# Pairing a minibinder with the strands of a Vibrio DUF3389 protein

The surface this binder covers is built mostly from β-strands. Two of them offer backbone edges for hydrogen bonding, hydrophobic side chains lie alongside, and polar loops form the rim. The target is a DUF3389 domain-containing protein from Vibrio, possibly just one domain of it.

Target sequence: MTLDFELGKIIVNAHELMIRIDGEQRLTLHAQTDAISLLGQVLVVTDAQSRFSLKLSEAVITEISQITGIPIT

The starting 80-residue minibinder: SASLYWSLERPVSDDRLLRLEREDGRLTKSEFRRNADGSWEEISSEEIADDDAAAAFGQPPGVYTLEFDLFSVELRPPNQ

Computed backbone of the complex, before any changes:
């Protein structure tokens, strides 16, 4: 499922998440859903070497939670 | 299975682009030149230490968190 937001898009299903942020700095990110946390309006992706944080609207966070089953805490 | 891939690109000038990429625990710095037809050509690539990432993006040395307007990337988790 593709979710659009102001700076880019998120492609997400029950297993994987991909983020593309376009701007002065372009970000591409890919992770499995077991590396993802939803902390209020902040999407956090963490492994042993990196932690990524992105603030999203409440609507987008809610849709990610519904698609992946990850709770919002 | 919890491996995180990310790639971060930053223009250095009108015809030069820097990419910082994390894959399989490796951090790679690549530089690109813009060709006359508008396409990008890689002109260098090298593995770098995490300590060097901040300088590549114009941030103070010794910083392990790359901060941008709406997102951040931390290269060392807080508990080390």

All structures and binding outcomes here are computed predictions, and experiments might show something different.

The binder's first strand pairs with target Arg26, Thr28 and His30, and its sixth strand with target Arg51 and Ser53. Binder Leu4 rests against target Leu29, Val45, Asp47 and Ser50, while binder Phe71 meets target Ile21, Leu27, Phe52 and Leu54. Each design is made from the running best and compared with it. Residues belong to the binder unless marked as the target's.

## Proline in place of Ala2 and Val63, arginine in place of Leu70

The model predicts improved binding for these loop mutations, and they carry forward. Arg70 keeps leucine's contact with target Leu7 and adds a salt bridge to target Glu6, as suits a long aliphatic chain with a charged tip. Pro2 settles against target Asp34, which alanine only grazes, while Pro63 makes no lasting contact. Either new interaction could contribute.

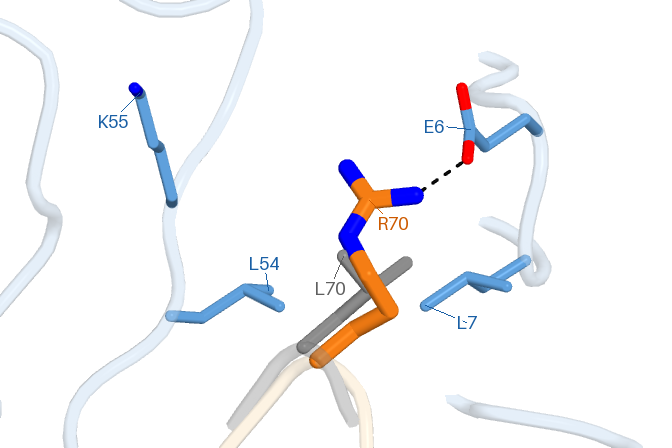
Arginine (orange) in place of Leu70 (gray), with target Glu6, Leu7, Leu54 and Lys55 in blue. Dashes in these pictures mark polar contacts in a single prediction; a bond that most other predictions lack is treated as absent in the text.

## Valine in place of Pro2, alanine of Pro11, tryptophan of Phe68, proline of Glu74

This set is predicted to underperform the running best. The binder shifts, position 2 leaves target Asp34, and position 68 leaves target Gln25. Position 74 stops pairing with target Arg51, plausibly in part because proline has no amide hydrogen to donate.

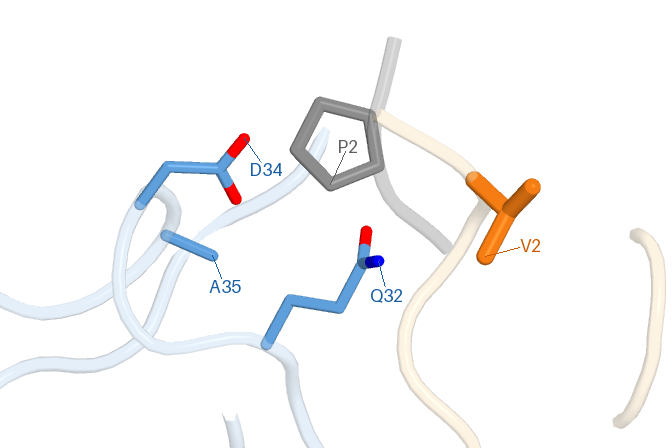
Valine in place of Pro2, near target Gln32, Asp34 and Ala35.

## Serine in place of Arg22, glutamate of Arg70, tyrosine of Phe71, leucine of Glu74

Relative to the running best, these mutations seem to disfavor the modelled complex. In a shifted pose, Ser22 lacks arginine's hydrogen bonds to target Gln49 and Ser50, Tyr71 is out of the hydrophobic patch, and sixth-strand pairing is lost. Glu70 also gives up the salt bridge to target Glu6, which may now repel it.

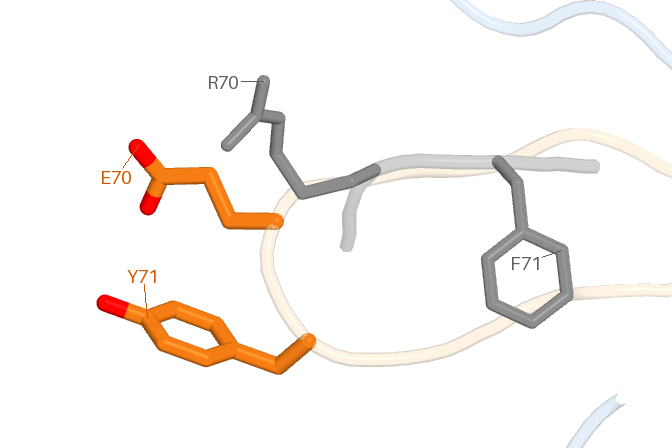
Tyrosine in place of Phe71 and glutamate in place of Arg70, with the old binder laid onto the new pose.

## Alanine in place of Ser7, leucine in place of Val73

This pair is expected to make the binder bind about as before, and it is not kept. Ala7 preserves the pairing with target Thr28, which needs only backbone atoms. Leu73 reaches target Phe52 more fully than valine does, without evident net benefit.

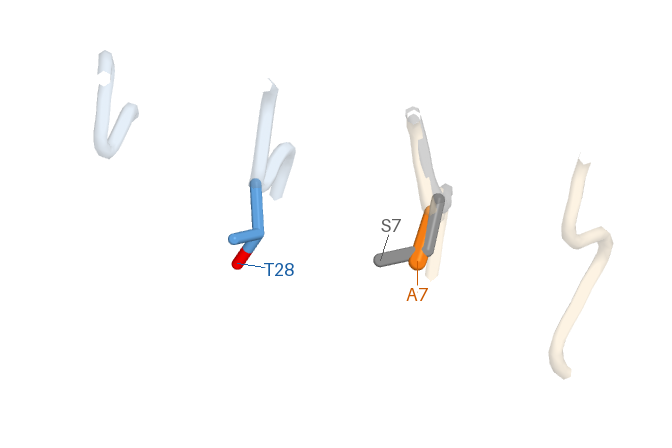
Alanine in place of Ser7, beside target Thr28.

## Leucine in place of Tyr5, tryptophan in place of Ser72

The computed effect on binding is roughly neutral, so the running best stays. The binder docks differently, however: Trp72 takes over Tyr5's pairing and packing with target His30, and Leu5 moves to target Leu7 and Leu54. The tie therefore says little about either mutation in the original arrangement.

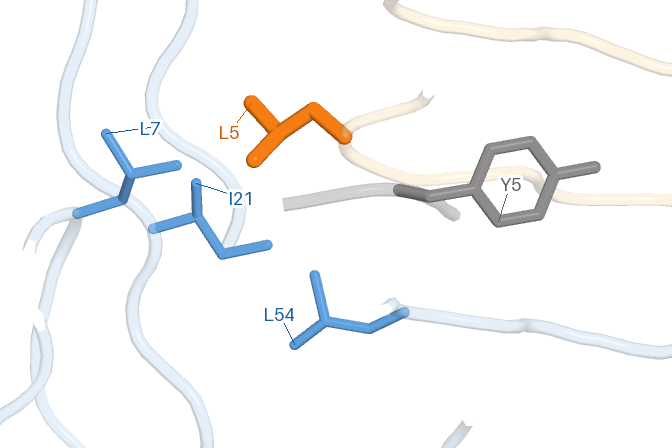
Leucine in place of Tyr5, with target Leu7, Ile21 and Leu54 and the old binder laid onto the new pose.

## Alanine in place of Pro61, isoleucine in place of Val73

The model returns improved binding, and this design becomes the running best. Ile73 lies against target Phe52, and Glu9 gains a salt bridge to target Arg26. Loop position 61 has no steady contact either way. Leucine at 73 also reaches target Phe52 without a gain, so that contact is an incomplete explanation; isoleucine's preference for strands or the loop mutation may help.

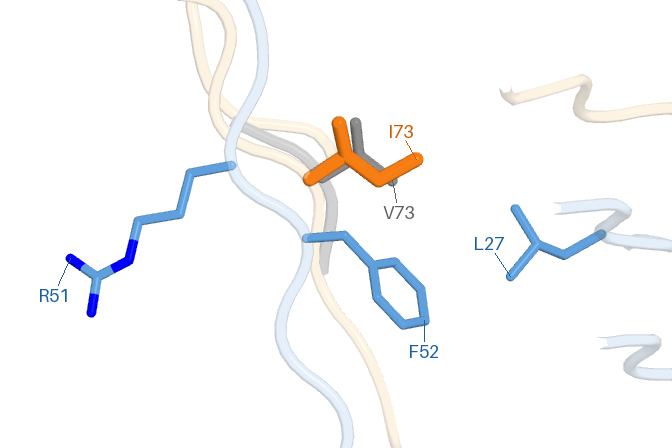
Isoleucine in place of Val73, with target Leu27, Arg51 and Phe52.

## Arginine in place of Ser7 and Pro11, proline of Asp14, alanine of Asp52

This design outperforms the running best in the prediction, and all four mutations carry forward. The contacts do not explain why. Arg7 pairs with target Thr28 as serine does, Arg11 only brushes target Glu24, and the other two make no lasting contact. Some packing even disappears, including Ile73 on target Phe52. The binder becomes less negative, which might matter at longer range.

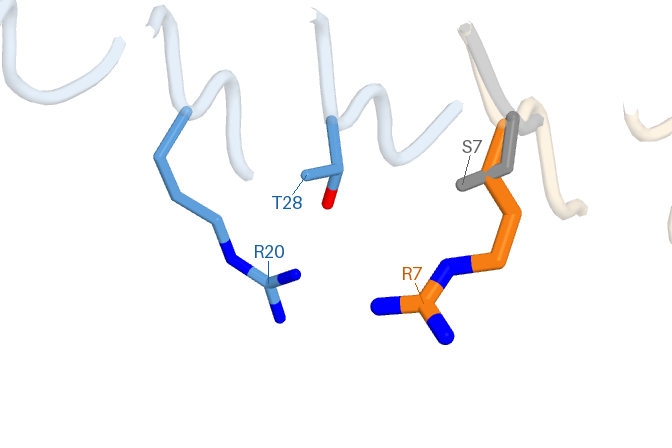
Arginine in place of Ser7, with target Arg20 and Thr28.

## Arginine in place of Glu9, aspartate in place of Glu74

These mutations appear to disfavor complex formation in the model. Both strand positions keep their backbone pairing, but Arg9 puts a positive charge beside target Arg26, where glutamate offers a complementary one. Repulsion is a reasonable inference, though the shorter Asp74 may share the blame.

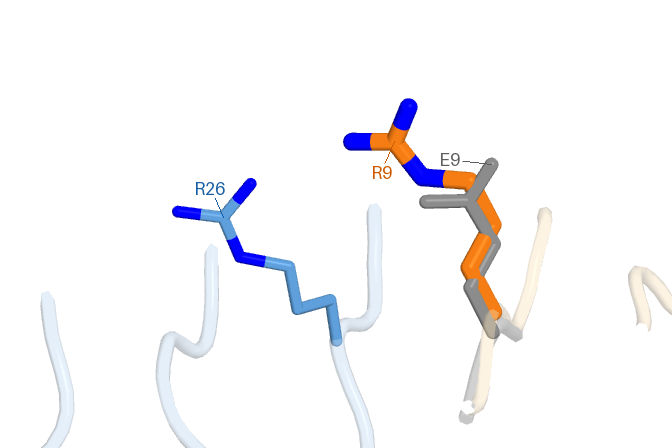
Arginine in place of Glu9, beside target Arg26.

## Alanine in place of Leu4, leucine in place of Phe71

The pair is predicted to make the binder bind far worse. The pose shifts, with Ala4 leaving the patch around target Leu29 and Val45, and Leu71 leaving the one around target Ile21 and Phe52. Shrinking both side chains probably removes too much buried hydrophobic surface.

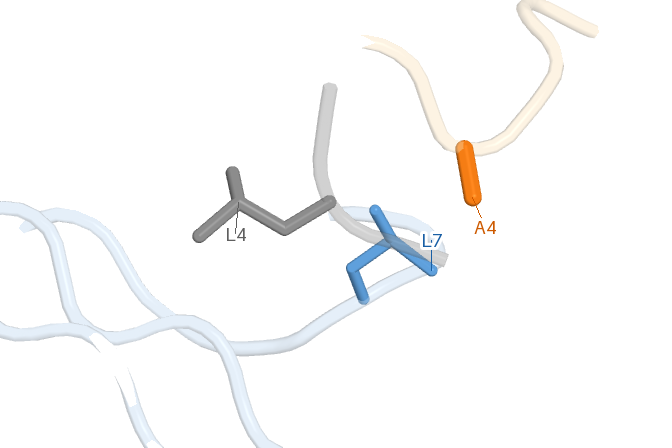
Alanine in place of Leu4, with target Leu7 and the old binder laid onto the new pose.

## Phenylalanine in place of Leu4, glutamate of Leu8, lysine of Glu9, tyrosine of Phe71

The predicted effect is a large reduction in binding. No reliable docking emerges, so only the old contacts offer clues. Glu8 would bring charge against target Leu27, Lys9 would approach target Arg26, and the larger residues at 4 and 71 might crowd their patches.

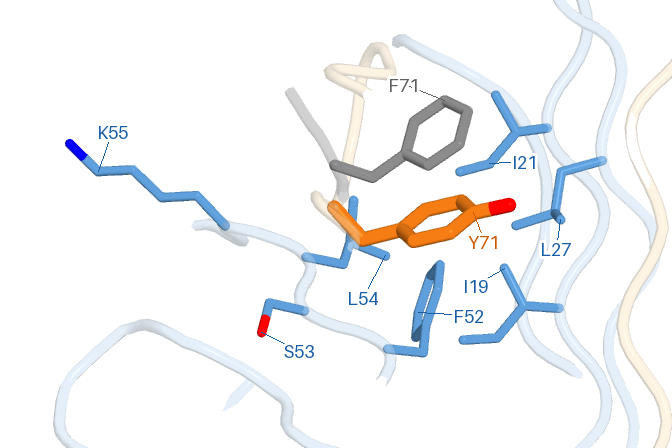
Tyrosine in place of Phe71, laid onto the earlier pose among target Ile21, Leu27, Phe52 and Leu54.

## Glutamine in place of Arg7, tyrosine of Glu74, glutamate of Leu75

The model gives impaired binding for this design. Gln7 still pairs with target Thr28 and now packs against it. However, the binder shifts, Tyr74 loses the pairing with target Arg51, and Arg22 releases target Gln49 and Ser50. New contacts from residues 61, 63 and 64 apparently fail to compensate.

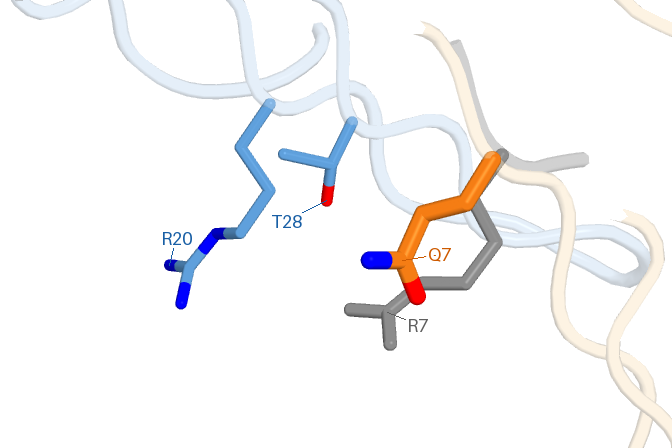
Glutamine in place of Arg7, with target Arg20 and Thr28.

## Methionine in place of Leu4, tyrosine of Arg70, isoleucine of Leu75

This set roughly matches the running best in predicted binding and is not adopted. Flexible, hydrophobic Met4 retains leucine's contacts and adds target Thr46. Tyr70 loses the salt bridge to target Glu6 but still touches target Leu7 and pairs with target Lys55, suggesting that the charge is dispensable in this combination. Position 75 stays peripheral.

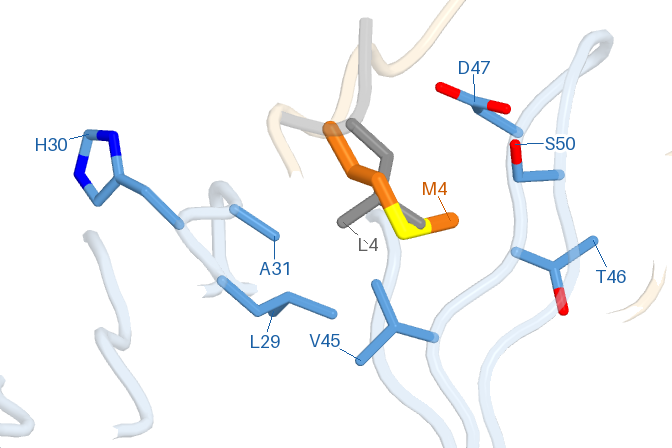
Methionine in place of Leu4, among target Leu29, Val45, Thr46, Asp47 and Ser50.

## Tyrosine in place of Leu8, arginine of Glu9, leucine of Asp50, histidine of Phe68

Relative to the running best, these mutations seem to strongly disfavor the modelled complex. Tyr8 trades hydrophobic contact with target Leu27 for the polar target Gln25, and Arg9 again sits near the like charge of target Arg26. Leu4 and Trp6 lose their hold on target Ser50. Although Leu50 gains target Gln49 and His68 keeps target Gln25, the disturbed first strand probably matters more.

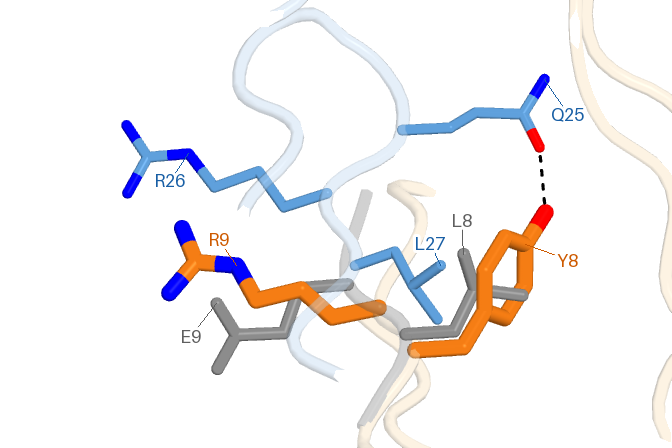
Arginine in place of Glu9 and tyrosine in place of Leu8, with target Gln25, Arg26 and Leu27.

## Leucine in place of Phe71, aspartate in place of Asn79

These mutations are expected to make the binder bind worse. Leu71 again leaves phenylalanine's hydrophobic patch, this time with Leu4 present, which suggests that the ring matters. Asp79 also brings a negative charge near target Glu6, so the cost cannot be assigned to position 71 alone.

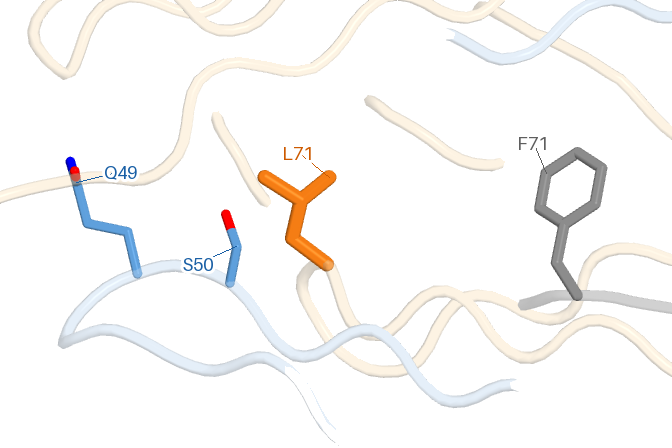
Leucine in place of Phe71, with target Gln49 and Ser50 and the old binder laid onto the new pose.

## Tyrosine in place of Trp6, tryptophan of Arg70, isoleucine of Ser72, serine of Glu74

The computed effect is a steep reduction in binding. Positions 70, 72 and 74 all disengage, losing their pairing with target Lys55, Ser53 and Arg51. Tyr6 stays on target Leu29 but lacks tryptophan's hydrogen bond to target Ser50. Losing a whole paired edge is the likeliest cause.

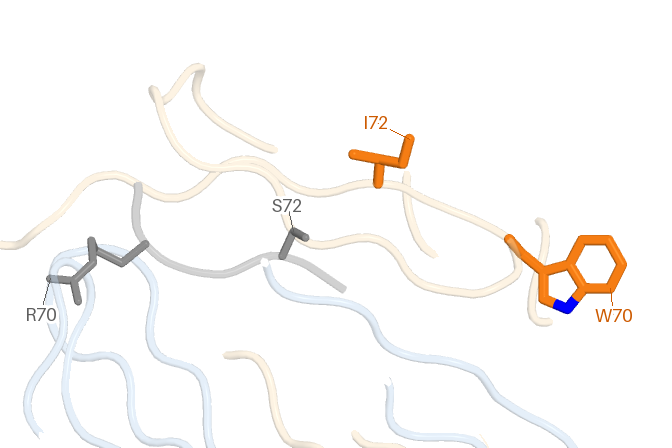
Tryptophan in place of Arg70 and isoleucine in place of Ser72, with the old binder laid onto the new pose.

## Histidine in place of Leu4, asparagine of Arg7 and Glu74, tryptophan of Glu9

The model predicts greatly impaired binding, although positions 7, 9 and 74 all remain paired. His4 hydrogen-bonds to target Asp47 but sets a polar ring against target Leu29 and Val45, which may be costly. Asparagine's weak strand preference and the loss of negative charge near target Arg26 could add to that.

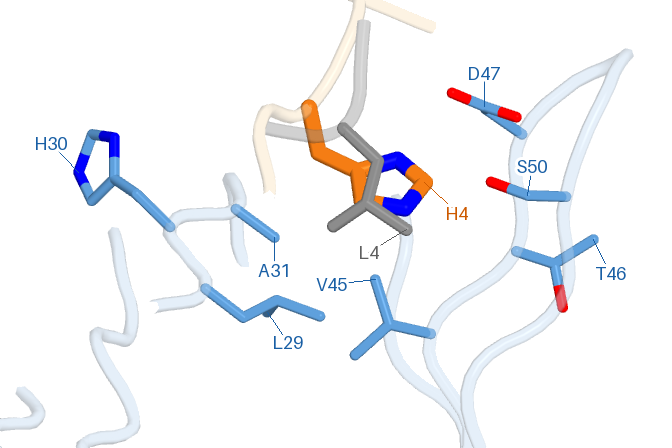
Histidine in place of Leu4, among target Leu29, Ala31, Val45 and Asp47.

## Proline in place of Arg7, glutamate of Arg11, tyrosine of Glu74

This design falls far below the running best in predicted binding. The binder docks another way, with Tyr74 now paired to target Thr28 and Glu11 to target Gln49. Every other residue tried at position 7 keeps the bond to target Thr28, so proline's missing amide hydrogen is a plausible culprit.

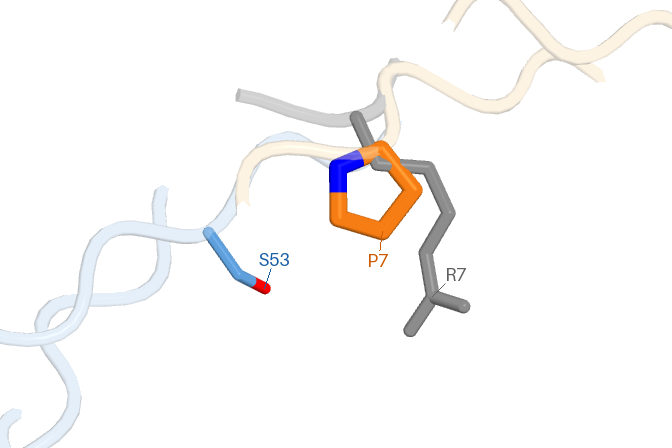
Proline in place of Arg7, with target Ser53 and the old binder laid onto the new pose.

## Valine in place of Leu4, tyrosine of Leu8, methionine of Ile73, glutamine of Glu74

Complex formation looks less favorable in the model than for the running best. The shorter Val4 loses contact with target Ser50 and the backbone hydrogen bond to target Asp47, while Tyr8 again abandons target Leu27 for target Gln25. Met73 reaches target Phe52 and Gln74 stays paired, which points tentatively to the first strand as the problem.

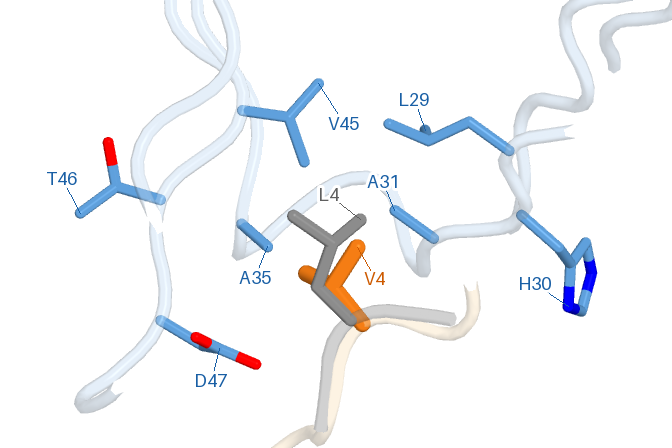
Valine in place of Leu4, with target Leu29, Val45 and Asp47.

## Serine in place of Pro2, isoleucine of Arg7 and Pro77, leucine of Arg10

These mutations are predicted to make the binder bind far worse. Ser2 loses contact with target Gln32 and Asp34, and Ile77 with target Gln49 and Ser50. Ile7 stays paired and Leu10 gains target Gln25. The two rigid prolines may help seat the chain ends, though removing two positive charges could also count.

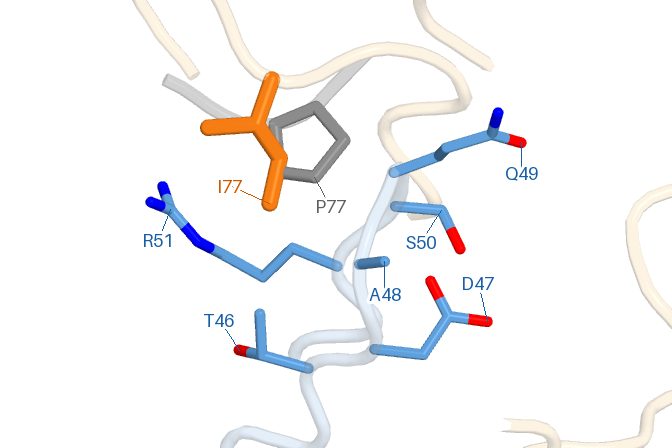
Isoleucine in place of Pro77, near target Asp47, Gln49 and Ser50.

## The final design and what the target wants

The best design overall is the one that introduces Arg7, Arg11, Pro14 and Ala52, on top of Pro2, Ala61, Pro63, Arg70 and Ile73. Its predicted binding is far better than that of the start, and its interface is modelled with confidence.

Final sequence: SPSLYWRLERRVSPDRLLRLEREDGRLTKSEFRRNADGSWEEISSEEIADDAAAAAFGQPAGPYTLEFDRFSIELRPPNQ

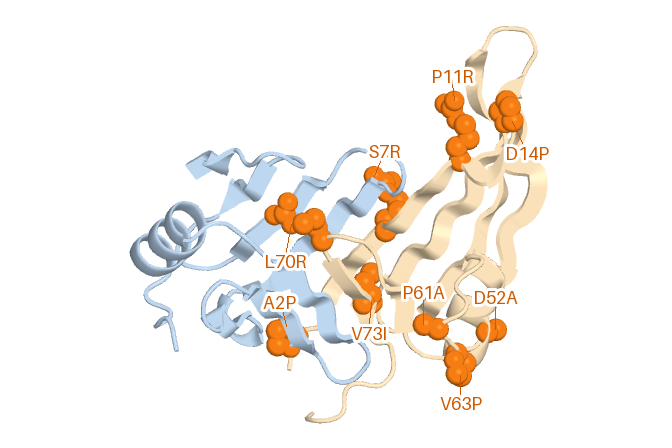
The final complex, with the target pale blue, the binder pale orange and side chains that differ from the start as orange spheres.

Since no mutation is tested alone, the preferences at individual positions are inferences. The predictions favor a binder that pairs along both target edges, through positions 5, 7 and 9 on one side and 70, 72 and 74 on the other. Beside those hydrogen bonds they favor well-fitted hydrophobic side chains: leucine or methionine at 4, leucine at 8 and phenylalanine at 71.

Around that core, they favor Trp6 and Arg22 hydrogen-bonding to target Ser50, glutamate at 9 near target Arg26, and prolines at 2 and 77. Position 70 suits arginine or tyrosine, which touch target Leu7 while keeping the backbone paired. Glu74 is worth retaining, since every design replacing it is predicted to bind worse, although its backbone contact does not explain why.

The predictions argue against proline in the paired strands, small or polar residues at 4, tyrosine or glutamate at 8, leucine or tyrosine at 71, and like charges near target Arg26 or Glu6.